An alanine, with only a methyl group for a side chain, sits among leucines and isoleucines on one helix of this target, making a low spot in a greasy surface. The protein is an RNA polymerase sigma-70 region 4 domain-containing protein from Streptomyces, and the starting binder was a 94-residue helical minibinder. All structures and binding outcomes here are computer predictions, and none was measured.

Target sequence: MTETVTERQASMLLMRGRGCTHDEIGEAHGVTGSRVAQLLSTARKALGARDVTHALAILILADPRALEFLRREIEIPDQAREALRDLA

Starting binder: PTVFERLARAAREGGSAEEGAREMLAIAREAIAEADDPDSPEVRRLDGVVMNAGVILSLAELAEDESLSEENRRQAQVNAEQLLEFLEEFSERQ

Backbone model:
């Protein structure tokens, strides 16, 4: 079941897949890390997934751009985050 | 060998994406559990390995899920193999 994941929820899942902490995701989205945990749980349930890694697998299958996003962040996670902060 | 050299070897020498991911997961979790500083850059990279190895395992499950079309099962297997390759390359550069 993949029909009700918002763009914000997908972004948070992808950031989690990049290795971002809940606090880092919260900073990017203007919410607390605790709120991120709640939103990730909601996204997981909306995708019908048993956990976050299952949710990411479903997302990757549904949207091929998700895999490329994870690839880039696996390679340079700290640099990409630092660059985004500098542009802000 | 370093933990990342062990991870790269596990990715290369697994007989399948699933086997490689399972071994990488075990290695990374052990290293995280023994780390002195859970907030270190090394632990953050290992957390990324754990998460992405779990994604590979879920993709491998989808590749065998008979409720999916043959095309989707094949794509899930390709995605699992590609993500494992990304993890291997990442580990080699550490």

That alanine is the target's A57. The binder's third helix laid V55, L59 and L62 against it, while M51 and N52 met the target around G17. Salt bridges joined binder R44 to target E24 and binder E61 to target R50. From the fourth helix, Q75 touched target L61, N79, Q82, L83 and F86 gathered around target L67, and L87 and F90 rested on target I74. Each design below made substitutions in the template, meaning the best binder up to that point.

The first design, Q75→M, was predicted to diminish binding. The glutamine had rested against target L61, and methionine might seem a natural partner for a leucine, but the complex could no longer be modelled with confidence. The polar amide may suit this partly exposed edge, though no contact showed why. Q75 stayed.

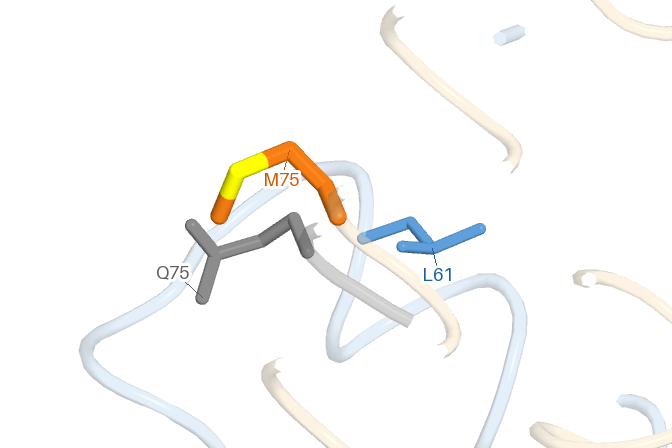
Q75→M beside target L61, with the old side chain in gray, the new one in orange and target residues in blue. In every panel, a dashed line is a polar contact in that particular model; a bond that most other predictions lack is treated as absent in the text.

With L62→I + L68→F, predicted affinity held steady. Isoleucine at 62 kept the contact with target A57 but lost I58, while the larger phenylalanine, in a binder loop, turned a glancing touch on target L61 into real packing. The loss and gain may have cancelled, and neither substitution was kept.

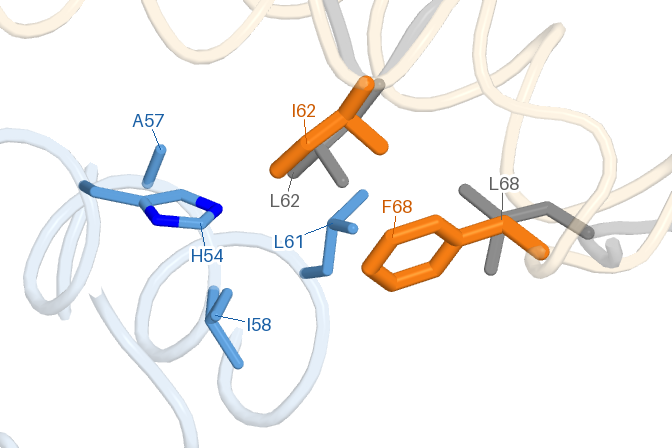
L62→I + L68→F with target H54, A57, I58 and L61.

Predicted affinity fell with N52→F + N79→F + E89→H. N52 had hydrogen-bonded to the backbone of target G17, N79 had lain against target I60 and L67, and E89 had sat near the like-charged target E75. No reliable binding arrangement emerged for the new design. Phenylalanine cannot replace the hydrogen bond and needs more room than asparagine, but the blame could not be assigned to any one substitution.

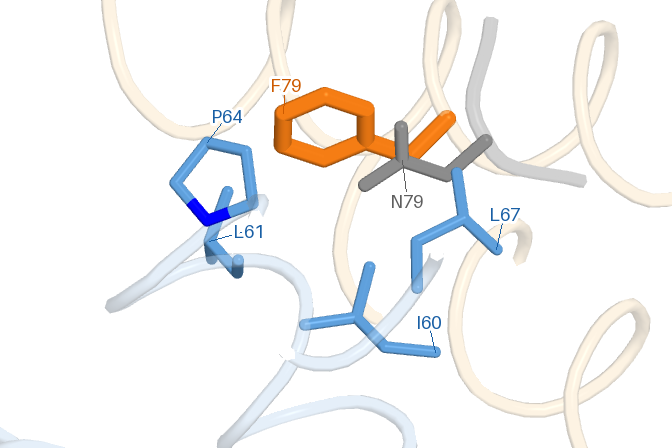
N79→F with target I60, L61, P64 and L67.

N52→R alone was predicted to boost binding. Arginine kept the hydrogen bond to target G17 and the contact with I74, added a hydrogen bond to the backbone of target L70, and lay against target R18 despite their shared charge. Its length and its several hydrogen-bond donors probably let it bridge backbone carbonyls too far apart for asparagine. Elsewhere, binder R93 gained a salt bridge to target E73, and binder E89 no longer sat close to target E75. This design became the template.

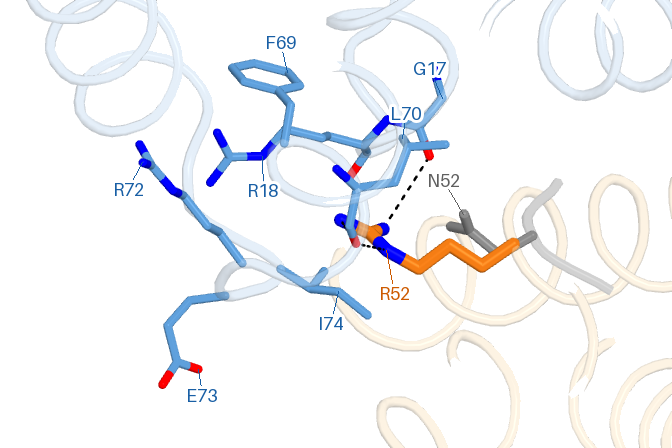
N52→R with target G17, R18, L70, E73 and I74.

Predicted affinity rose with V49→I, which was carried forward. Valine and isoleucine both only grazed target I74, so the contacts did not explain the gain. The extra carbon may have improved local packing or steadied the helix.

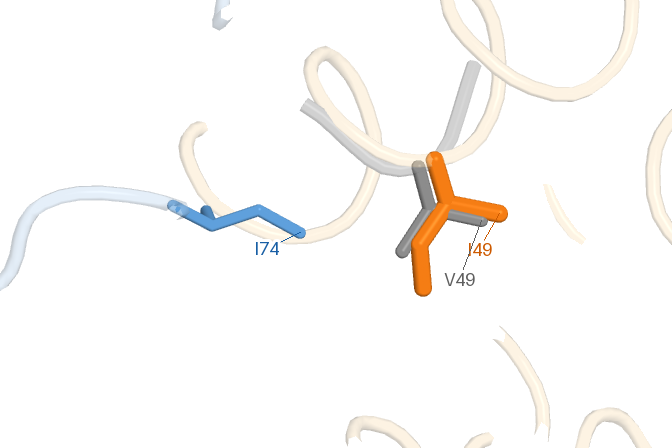
V49→I near target I74.

L59→Y + E61→W sent predicted affinity sharply down. L59 had fitted against target A57 and I60, and binder E61 had paired with target R50. With large rings at both positions, the binder had no dependable placement on the target. Crowding and the loss of the salt bridge were both plausible causes, and the template stood.

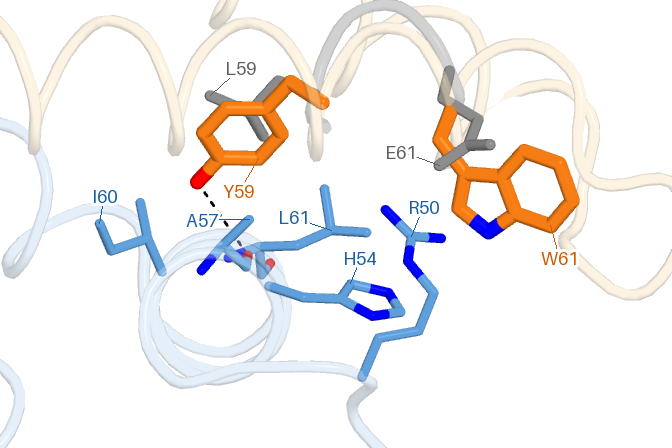
L59→Y + E61→W with target R50, H54, A57, I60 and L61.

R52→K + L59→Y + Q75→V was predicted to diminish binding greatly, and the modelled complex was too uncertain to read. In the template, R52 hydrogen-bonded to the backbone of target R18 and L70, a span that lysine's single amino group would struggle to cover. The design also replaced the leucine over target A57 and the glutamine on target L61. Tyrosine at 59 had now appeared in two steep falls, although never alone.

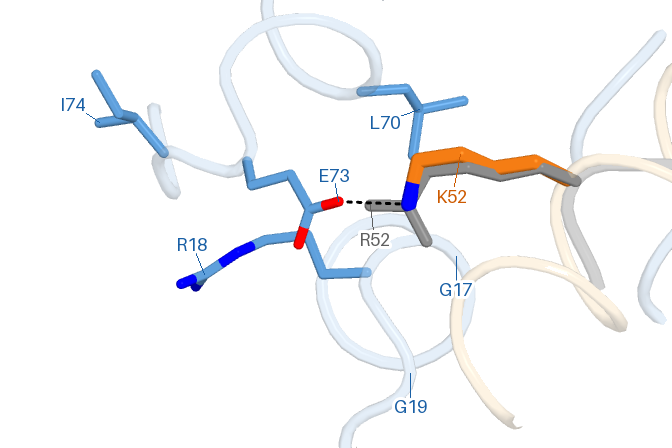
R52→K with target G17, R18, G19, L70, E73 and I74.

L62→K + F90→V left predicted affinity about where it was. Lysine still lay against target A57 and L61, presumably using its hydrocarbon stem while its charge faced water. Valine at 90 gave up the phenylalanine's contact with target I74, and binder L59 picked up target L61. Both positions appeared tolerant, but the template did not change.

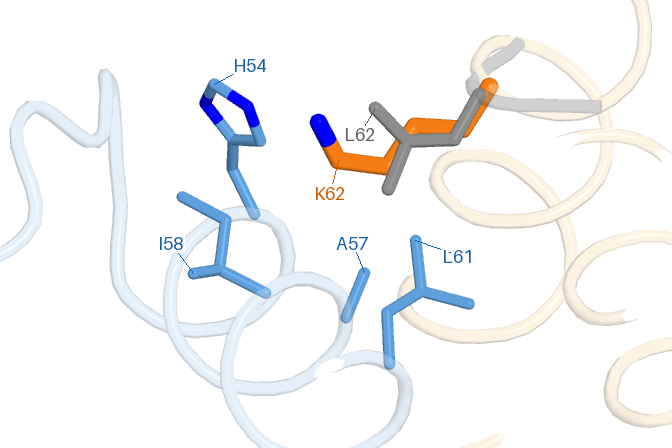
L62→K with target H54, A57, I58 and L61.

With F86→K, predicted affinity fell. The phenylalanine had lain against target R71 and R72. Lysine formed a salt bridge with target E75, but it also brought a positive charge close to R71, and binder R52 lost its hydrogen bond to target L70. An exposed salt bridge is often worth little, and this one apparently did not cover those costs.

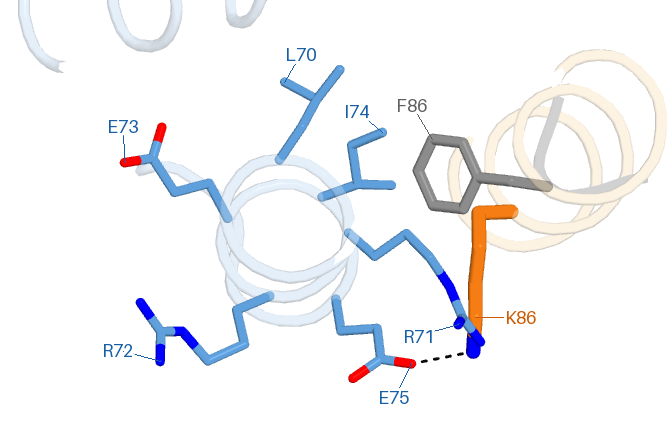
F86→K with target R71, R72, E73, I74 and E75.

Q82→L + F86→Y was also predicted to diminish binding. Leucine touched target L67 just as glutamine had, while tyrosine kept target R71 and exchanged R72 for I74. Further off, binder V55 gained target A57, but R52 lost its packing on target R18 and L59 lost target I60. The pair may have shifted the binder slightly out of its seat, and both were dropped.

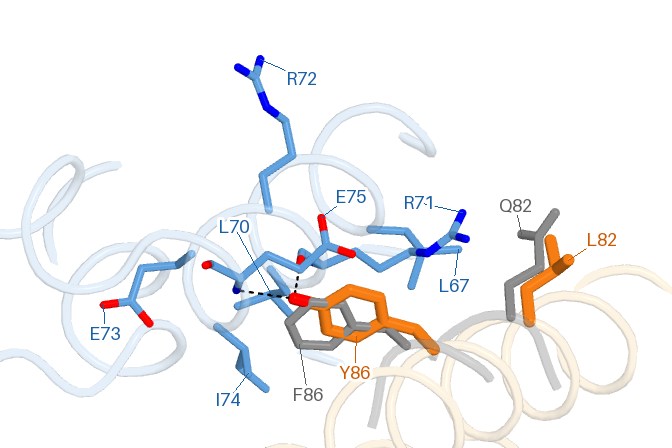
Q82→L + F86→Y with target L67, R71, R72 and I74.

A17→P made no appreciable difference to predicted affinity. This position, in the binder's second helix, had no lasting contact with the target as either residue. Proline often disrupts a helix but was tolerated here. The template kept its alanine.

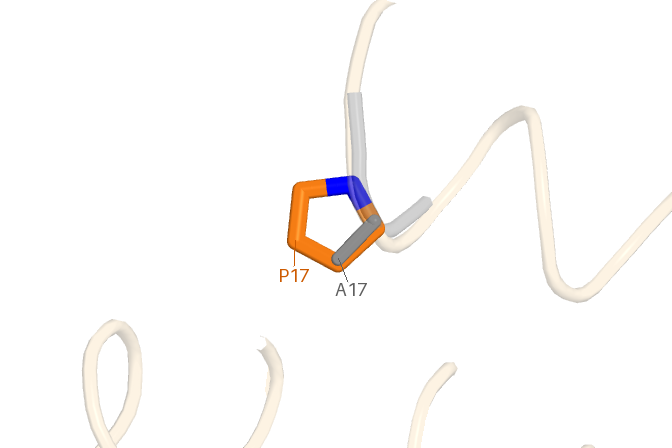
A17→P, with no target residue close enough to be drawn.

Predicted affinity fell for R45→K + L59→F + F86→L. Lysine lost the arginine's faint touch on target I74, phenylalanine at 59 retained target A57 and I60, and leucine at 86 held target R71 but not R72. Binder N79 also came away from target I60 and L67. A bulkier residue at 59 could have propped the neighboring helix off the surface, though these substitutions were not tested separately.

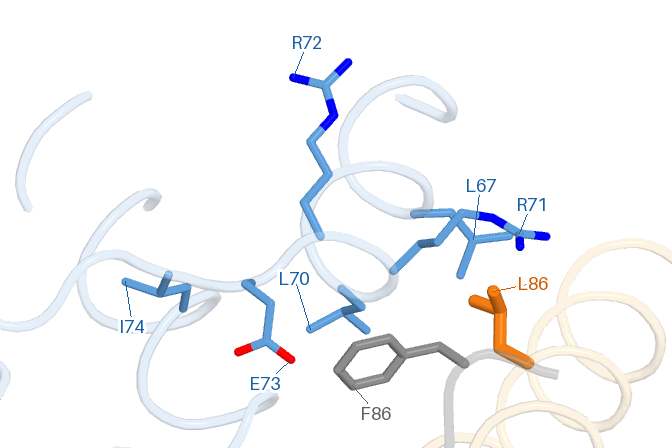
F86→L with target L67, L70, R71, R72 and I74.

Under F86→I, predicted affinity was essentially unchanged. Isoleucine kept target R71 and traded R72 for L67, while binder N79 lost L67 and V55 gained target A57. An aromatic ring therefore seemed dispensable at 86, where a nonpolar residue could cover the hydrocarbon part of R71 without bringing a charge. F86 remained in the template.

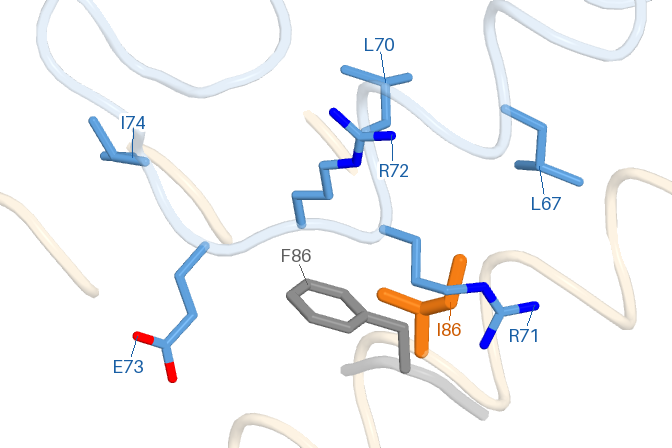
F86→I with target L67, L70, R71, R72 and I74.

V55→G caused a large fall in predicted affinity. Valine had nestled against target T53 and L56, whereas glycine only brushed T53 and A57, and binder F86 lost target R72 as well. Removing the side chain probably left a hollow in the middle of the interface, and glycine's flexibility may also have weakened the helix. The valine was retained.

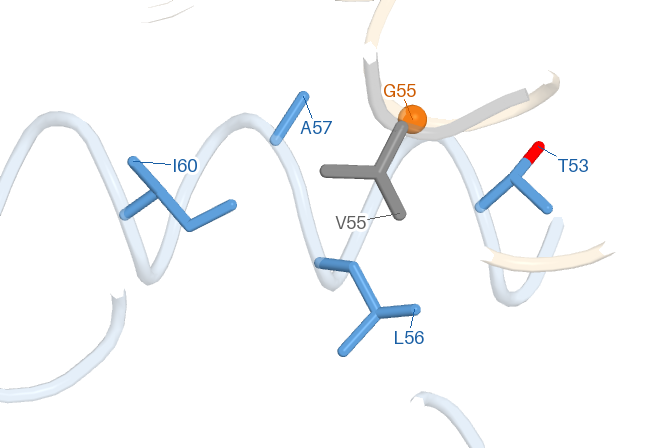
V55→G with target T53, L56, A57 and I60.

A17→P + D47→Q was predicted to boost binding, and both substitutions entered the template. Neither position touched the target consistently before or after, although binder V55 gained a contact with target L70. Since the proline had been neutral alone, the gain pointed to Q47 or to the combination. Glutamine favors helices more than aspartate does, so it may have steadied the third helix.

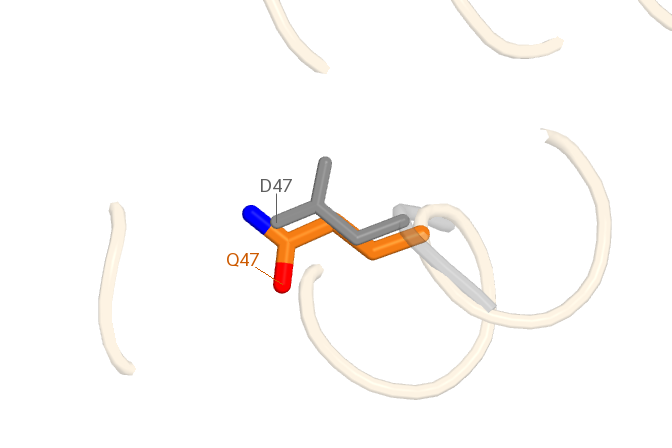
D47→Q, with no target residue near enough to be drawn.

Predicted affinity fell steeply with P41→A + M51→H + N79→E, and no trustworthy complex was modelled. P41 had made no regular target contact, but M51 had covered target R16 and G17, and N79 had lain on target I60 and L67. A stiffer, polar histidine and a charge against nonpolar side chains could each have hurt. None of these was adopted.

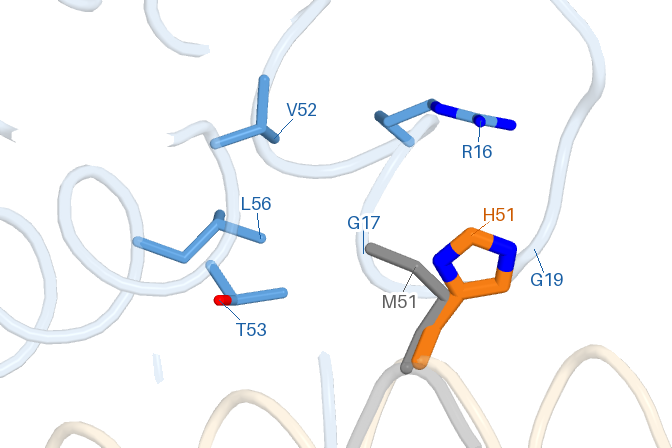
M51→H with target R16, G17, V52, T53 and L56.

With A60→L + L62→M + N72→Q, predicted affinity rose, and the design became the template. Leucine at 62 had touched target A57 and I58, and the longer, flexible methionine reached target L61 too. Binder position 60 stayed clear of the target, and 72 still only skimmed L61. Meanwhile, binder R52 lost its hydrogen bond to target R18, and V55 lost target L70. Methionine offered the most visible explanation, but its share was not isolated.

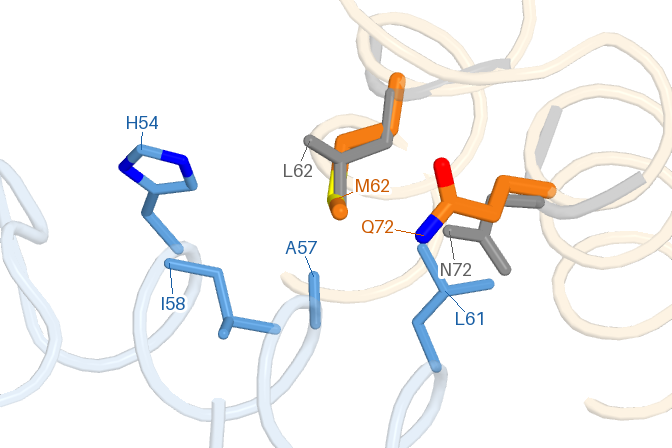
L62→M + N72→Q with target H54, A57, I58 and L61.

That design was the best overall, with a confidently modelled interface and a predicted affinity far above the starting binder's. It carried A17→P + D47→Q + V49→I + N52→R + A60→L + L62→M + N72→Q.

Final binder: PTVFERLARAAREGGSPEEGAREMLAIAREAIAEADDPDSPEVRRLQGIVMRAGVILSLLEMAEDESLSEEQRRQAQVNAEQLLEFLEEFSERQ

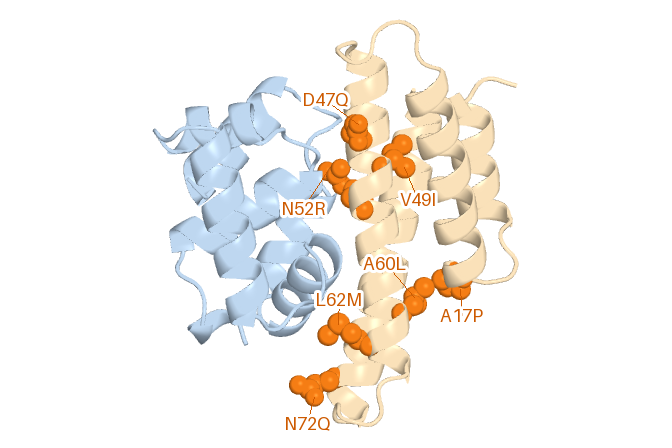
The final complex, with the target in pale blue, the binder in pale orange and side chains that differ from the start as orange spheres.

For this target, the predictions favor a binder helix that lays nonpolar, non-aromatic side chains along the surface from T53 to L61. That means valine at binder position 55, leucine at 59 and a flexible residue such as methionine at the more forgiving 62, with M51 covering target R16 and G17. At 52 they favor arginine, which in the final model hydrogen-bonded to the backbone of target L70 and R72 and formed a salt bridge with E73. The best design also kept the salt bridges from binder R44 and E61 to target E24 and R50.

On the fourth helix, the predictions favor glutamine at 75 against target L61, and phenylalanine or isoleucine at 86 against target R71, with N79, Q82 and L83 retained around target L67. They argue against glycine at 55, methionine at 75 and lysine at 86. Aromatic rings at 59 and replacements for N79 also look risky, though they were tried only alongside other substitutions.